A two-helix minibinder against a bacterial nucleotidyltransferase family protein

The surface this binder covers, on a bacterial nucleotidyltransferase family protein, has three parts: a group of strands bearing acidic side chains, a loop containing glycine and proline, and a helical patch that presents a histidine beside a tryptophan. All structures and outcomes described here are computed predictions, with no experimental check.

Target sequence: MKSINNMNLGELAAFIDTHLREKGINVVLSGGASVAIYSDHKYVSKDLDFIGRYSIDHKKVESAMLEIGFERQGRYYHHPKTSYFAEFISGPPTVGQDPISEVREVELETGIVRIISPTDSVKDRLAAFYHWGDKQSLEQALLISRSNDIDIKNVELWSIREGKKNEFGEYKRRLKTDA

Starting binder sequence: MSEEELEEFLKKLKKMLKKIIEVYKKIVEAKKNGEDPERNVYLFRSYTYHARKGVEKFLEKVQ

The predicted pose of the binder on its target:
């Protein structure tokens, strides 16, 4: 088993989620850490966003995280041997007005992480772009899309329901462009 | 952060807060009418999550 100080973000997510599953804690990885996994770490964030399948028992989470050396500091869980930190958010996991379509499992050297699908990861990043004009999030959505099968029609229909047809057009145009 | 960047953030924050309040009102209305609020609960979670993430990015820039 790789030590925590040698884990990349995805490996750390899998290590944590394997422990959480053994403790009966049902979460799904989302956010920038999902992008890291689906981009083969071409993008890396500092945080792990775990979203509860249901409501989260924060005392149970705190106990489980402490067993693997993570201590809570406000909303975040930190470990002295890594700069990555974790957050736990009450579920269910959603993208806009829709639930996520599926929970995937990705196996890494350090265990199995339960994670949103690549299509839902694109939608999550596009939501940040749609609401904040966050161009970094648009780039992340494109990065995932170039390395994974994305249900583009699903993303389009969802974007229209979000009132973001024009912004979806920019994502689709960029996806076709080689630069 | 430039003054232009601060104004743009404020504009987007106001827009996000307005959306959150509108969705909250729809949830309350659905419950009053005995309707299923589930779609708007999903939207409320998504909007509040992304609003918080945007604020966190802003705070990192003003440090």
């Amino acid at each position: 088993m790789k030590s925590i100080n040698n884990m990349n973000l995805g490996e750390l997510a899998a290590f944590i989620d394997t422990h959480l599953r053994e403790k009966g804690i049902n979460v799904v990885l989302s956010g920038g850490a999902s992008v890291a996994i689906y981009s083969d770490h071409k993008y890396v964030s500092k945080d792990l966003d775990f979203i509860g399948r249901y409501s989260i028992d924060h005392k149970k989470v705190e106990s489980a995280m402490l067993e693997i050396g993570f201590e809570r500091q406000g909303r975040y869980y930190h470990h002295p041997k890594t700069s990555y930190f974790a957050e736990f958010i009450s579920g269910p996991p959603t993208v806009g007005q829709d639930p996520i379509s599926e929970v995937r499992e990705v196996e890494l050297e350090t265990g199995i992480v339960r994670i949103i699908s690549p299509t839902d990861s694109v939608k999550d990043r596009l939501a940040a772009f749609y609401h904040w004009g966050d161009k970094q999030s648009l780039e992340q959505a494109l990065l995932i899309s170039r390395s994974n099968d994305i249900d583009i029609k699903n993303v389009e229909l969802w974007s229209i329901r979000e009132g973001k047809k024009n912004e979806f057009g920019e994502y689709k145009r960029r996806l076709k462009t080689d630069a | 952060m430039s003054e232009e960047e601060l104004e743009e953030f404020l504009k987007k924050l106001k827009k996000m807060l307005k959306k959150i309040i509108e969705v909250y009102k729809k949830i309350v209305e659905a419950k009053k009418n005995g309707e299923d609020p589930e779609r708007n609960v999903y939207l409320f979670r998504s909007y509040t999550y992304h609003a918080r993430k945007g604020v966190e990015k802003f705070l990192e820039k003003v440090q």

The binder has 63 residues. Its first helix gathers Phe9, Lys12, Leu13 and Met16 around target Trp132. Its second runs along the target loop from Ser90 to Pro99 and reaches the acidic strands. Each variant is made from the best design so far, called the template, and compared with it.

The K12S/K57R variant is predicted to bind more weakly than the starting design. Binder Ser12 still touches target Trp132, but its hydrogen bond goes to the backbone of target His131 instead. Binder Arg57 keeps the salt bridge to target Asp134, loses the bond to target Gln136 and approaches target Arg125, where repulsion may contribute to the loss.

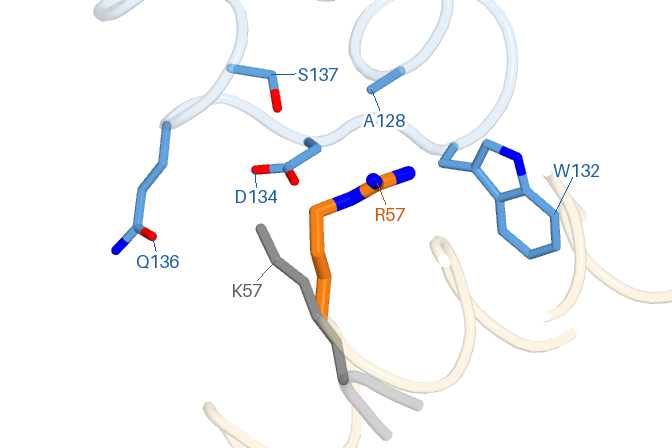
K57R beside target Trp132, Asp134 and Gln136, with the old side chain in gray, the new in orange and target residues in blue. Dashes in these pictures mark polar contacts in a single prediction; the text goes by what most predictions agree on, which may be fewer bonds.

With M16V/R39Y, predicted binding is reduced. In the template, binder Met16 rests on target His131 and Trp132, while binder Arg39 only grazes target Gln97. Valine may be too short for the aromatic pair, but the variant cannot be placed reliably, so its contacts are unknown.

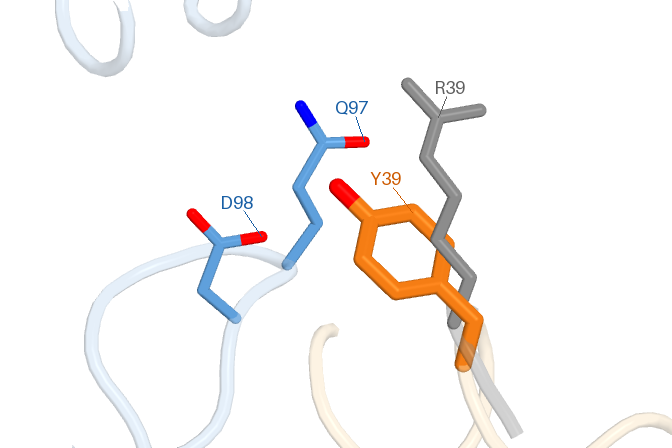
R39Y near target Gln97 and Asp98, with the variant superimposed on the template's pose.

M16F/Y42N is predicted to bind more tightly and becomes the template. Binder Phe16 meets target His131 and Trp132 as methionine did, now offering a flat ring. Binder Asn42 gives up tyrosine's packing against target Pro92, Asp98 and Pro99 but hydrogen-bonds to the backbone of target Gln97, and binder Tyr47 gains a bond to target Glu162. Either substitution could account for the gain.

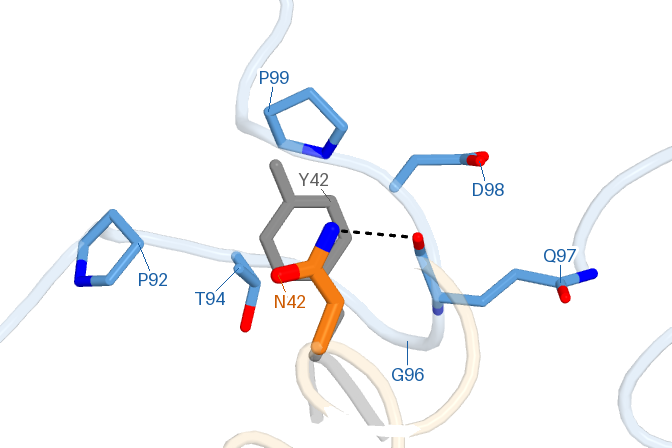
Y42N against the target loop at Pro92, Thr94, Gln97 and Pro99.

For K19L/R39L/N42Y/K57Y, predicted binding falls sharply, and no dependable pose emerges. In the template, binder Arg39 pairs with target Asp98, binder Asn42 bonds to target Gln97, and binder Lys57 pairs with target Asp134. Replacing these polar partners together plausibly costs more than the added hydrophobic surface returns.

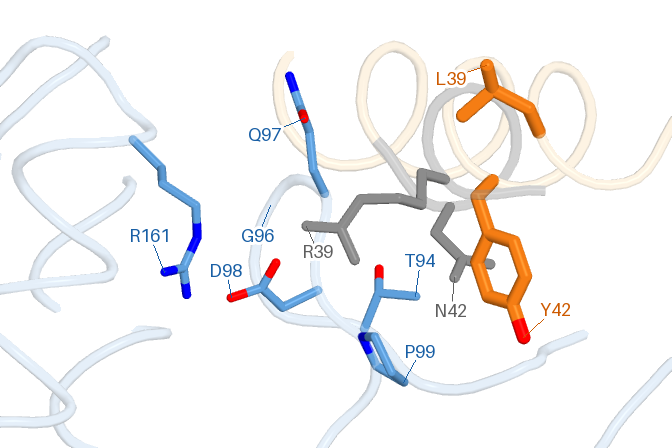
N42Y and R39L with target Thr94, Gln97, Asp98 and Arg161.

L43A/A51L improves predicted binding, and both substitutions are carried forward. Binder Ala43 stops packing against target Gly96 but retains its backbone hydrogen bond there. Binder Leu51 lies against target Trp132, which alanine scarcely reached, so the second helix may help bury the indole ring. Binder Lys19 also gains contacts with target His131 and Glu162.

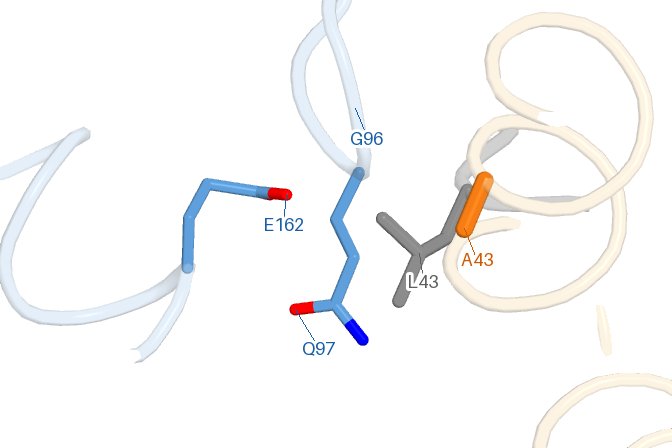
L43A beside target Gly96, Gln97 and Glu162.

The I21K/N42Y/A43L/E56P variant is predicted to bind much more weakly, and its placement is uncertain. It removes the side chains that hydrogen-bond from binder Asn42 to target Gln97 and from binder Glu56 to target Tyr76. Proline could also distort the second helix, while a charge replacing binder Ile21, which lacks lasting target contact, might unsettle the fold.

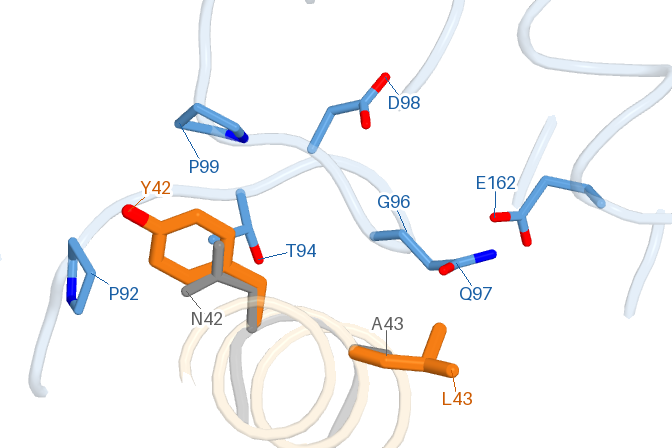
N42Y and A43L with target Pro92, Thr94, Gly96 and Gln97.

L13Y/F16V reduces predicted binding. Both first-helix positions still touch target Trp132, and binder Val16 still reaches target His131, but binder Lys19 loses its packing on that histidine and its bond to the backbone of target Glu162. The new pair may fit the aromatic patch less closely.

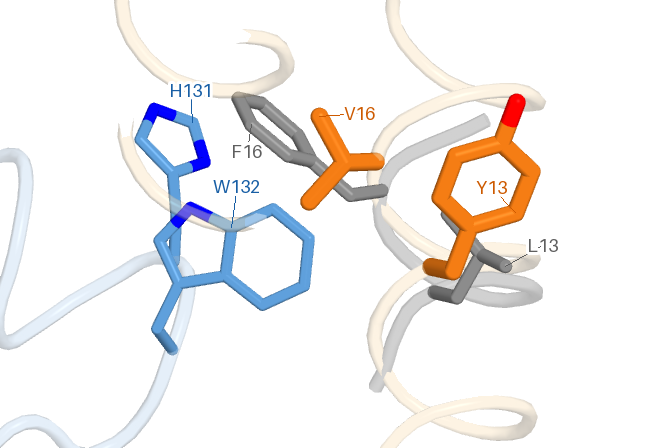
F16V and L13Y at target His131 and Trp132.

With F16D/K19N, the binder is predicted to bind more weakly. Its Asp16 touches target Trp132 but no longer His131, and its Leu13 loses the tryptophan. Binder Asn19 hydrogen-bonds to target His131 but lacks lysine's salt bridge to target Glu162. A carboxylate is costly to strip of water and probably suits this patch poorly.

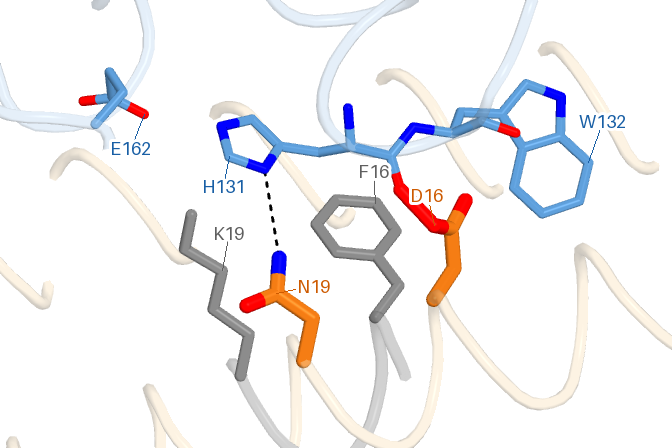
K19N and F16D near target His131, Trp132 and Glu162.

K12N/E56D leaves predicted binding essentially unchanged, and the template stays. Binder Asn12 adds a hydrogen bond to the backbone of target Trp132, while the shorter binder Asp56 loses the bond to target Tyr76. The effects may cancel, or both may be small.

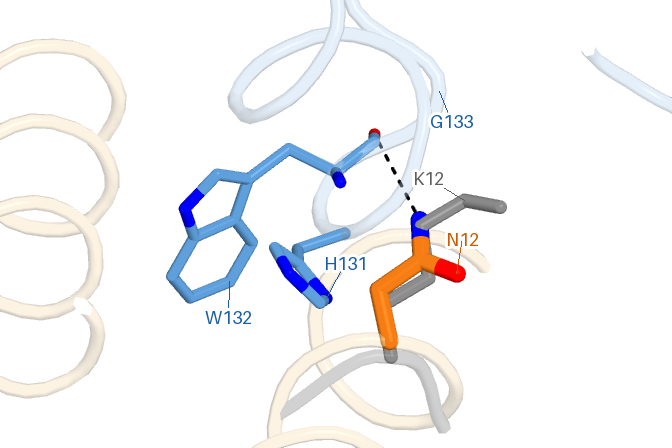
K12N beside target His131, Trp132 and Gly133.

For F9W/F16M/N42W/K53R, predicted binding is greatly reduced. Binder positions 9 and 16 keep their aromatic partners, and binder Trp42 spreads onto target Asp98 and Pro99. Binder Lys53 had bridged target Asp47, Asp49 and Glu87, whereas arginine retains only Asp49 and sits near target Arg125. Binder Tyr49 also loses its bond to target Asp49. Disruption of this charged network is a plausible cause, though it is not isolated.

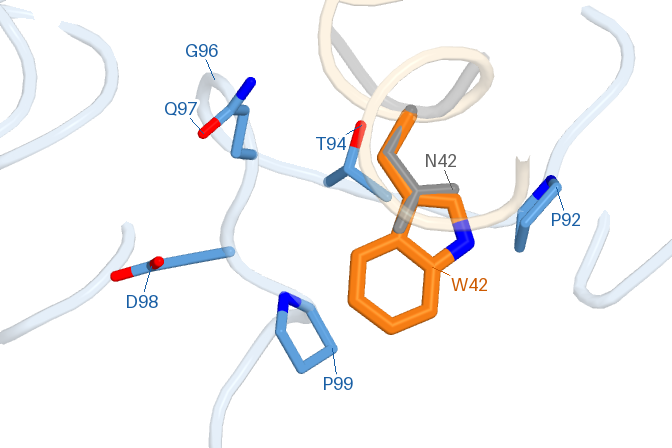
N42W against target Thr94, Gln97, Asp98 and Pro99.

R39K/N42L/A43L/H50Q is predicted to bind far more weakly. Binder Lys39 lacks arginine's salt bridge to target Asp98, and the two leucines touch the loop without the former hydrogen bonds to target Gln97 and Gly96. Binder Gln50 bonds to the backbone of target Asp124 and Ala128, where histidine engaged the aspartate's side chain. These polar losses may add up.

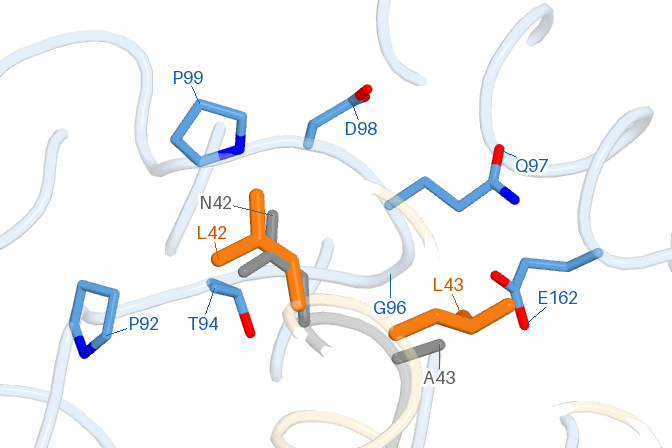
N42L and A43L with target Thr94, Gly96, Gln97 and Pro99.

With E8D/K12N, predicted binding stays about level, and neither substitution is kept. Binder position 8 makes no lasting target contact with either acid. Binder Asn12 again bonds to the backbone of target Trp132, which suggests that this bond alone adds little.

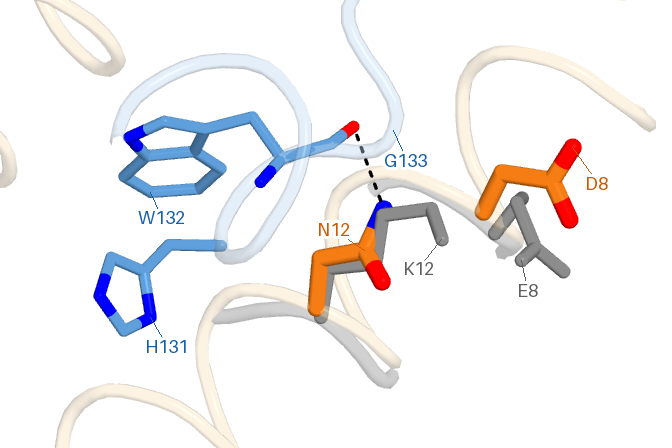
K12N and E8D with target His131, Trp132 and Gly133.

E56D/V62L makes no appreciable difference to predicted binding and is not adopted. Binder Asp56 exchanges the hydrogen bond to target Tyr76 for a salt bridge to target Arg75, apparently an even trade. Binder position 62 stays outside the interface.

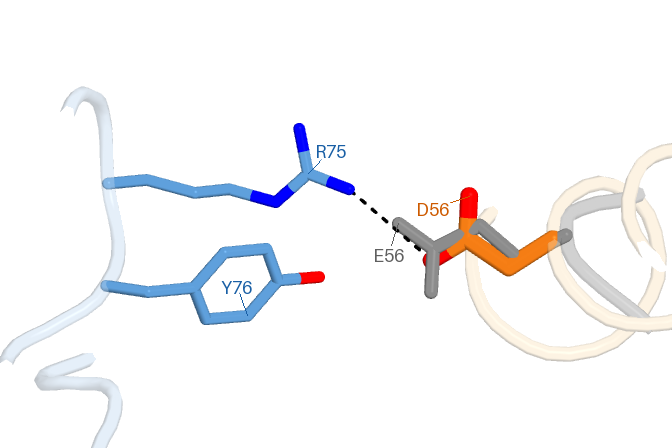
E56D beside target Arg75 and Tyr76.

The K12N/K19I/A30E/R39Q variant is predicted to bind more tightly and becomes the template. Binder Asn12 bonds to the backbone of target Trp132, but binder Ile19 and Gln39 give up salt bridges to target Glu162 and Asp98, and binder Glu30 has no regular partner. Binder Asn42 and Ala43 also lose their hydrogen bonds to target Gln97 and Gly96. Removing a positive charge near target Arg161 may help, as may new packing on target Pro92 and Gly96, but the contacts do not clearly explain the gain.

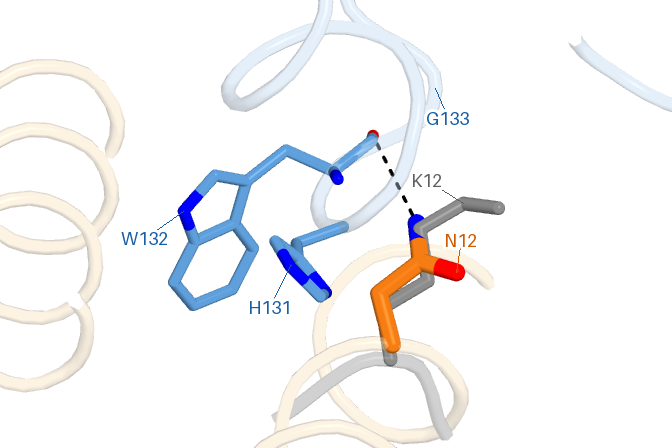
K12N with target His131, Trp132 and Gly133.

F16I/E56D lowers predicted binding steeply. Binder Ile16 still touches target His131 and Trp132, and binder Asp56 engages both target Arg75 and Tyr76, so the contacts show little cause. Because E56D appears in two neutral variants above, suspicion falls on isoleucine, whose branched side chain may match the rings less well than phenylalanine does.

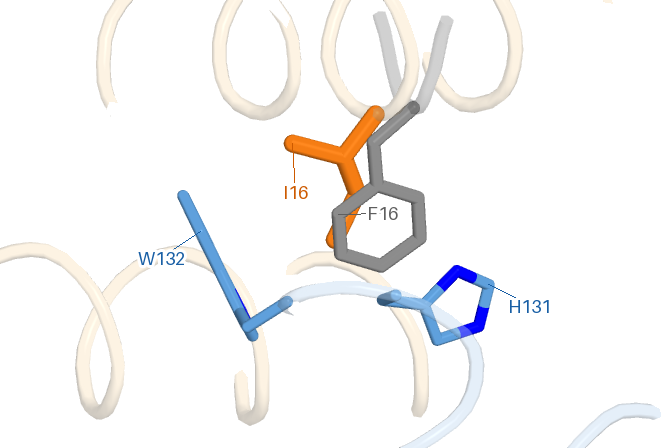
F16I against target His131 and Trp132.

For F9I/N42G, predicted binding is reduced. Binder Gly42 keeps the backbone hydrogen bond to target Thr94 but has no side chain to pack there or on target Pro92, and it may loosen the helix. Binder Ile9 still meets target Trp132, although binder Asn12 loses its bond to that residue and binder Phe16 its packing on it.

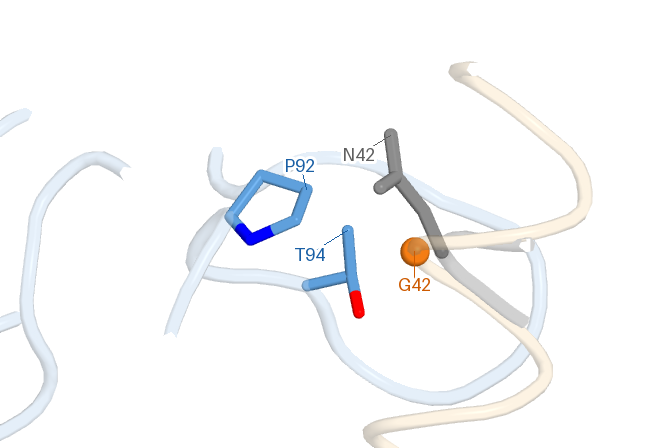
N42G near target Pro92 and Thr94.

F9Y/Y49L is predicted to bind more weakly. Binder Tyr9 contacts target Trp132 as phenylalanine did. Binder Leu49 preserves the packing against target Ile89 but has no hydroxyl for target Asp49, a loss that may explain the result.

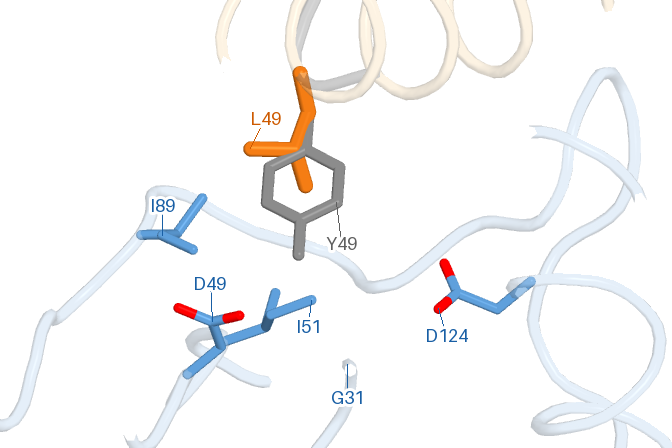
Y49L among target Gly31, Asp49, Ile89 and Asp124.

The best design overall is the template produced by K12N/K19I/A30E/R39Q, which also carries M16F/Y42N and L43A/A51L. It is predicted to bind far more tightly than the starting design, and its interface is modelled with confidence.

Final binder sequence: MSEEELEEFLKNLKKFLKIIIEVYKKIVEEKKNGEDPEQNVNAFRSYTYHLRKGVEKFLEKVQ

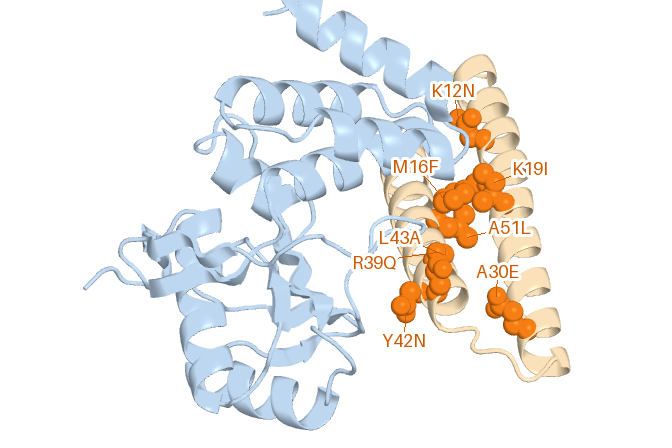
The whole final complex, with the target in pale blue, the binder in pale orange and side chains that differ from the start as orange spheres.

The predictions favor a binder that surrounds target Trp132 with the hydrophobic side chains of its own Phe9, Leu13, Phe16 and Leu51, with the ring at 16 also covering target His131. Along the target loop they favor compact binder residues, Asn42 and Ala43, beside the hydrogen bonds that binder Arg45 and Ser46 make to the loop's backbone. The target's acids are met by hydrogen-bond donors and positive charges: binder Tyr47 for target Glu162, binder Tyr49 for target Asp49, binder His50 for target Asp124, binder Lys53 for target Asp47, Asp49 and Glu87, and binder Lys57 for target Asp134.

Binder positions 8 and 62 appear tolerant of conservative change, as does 56 of aspartate. The predictions disfavor variants that replace the ring at 16, put a bulky hydrophobic residue or glycine at 42, exchange the lysine at 53 or 57 for arginine, replace Tyr49 or His50, or bring proline into the second helix. Since every variant combines substitutions, these preferences are inferences, best supported where the pattern recurs, at binder positions 16 and 42.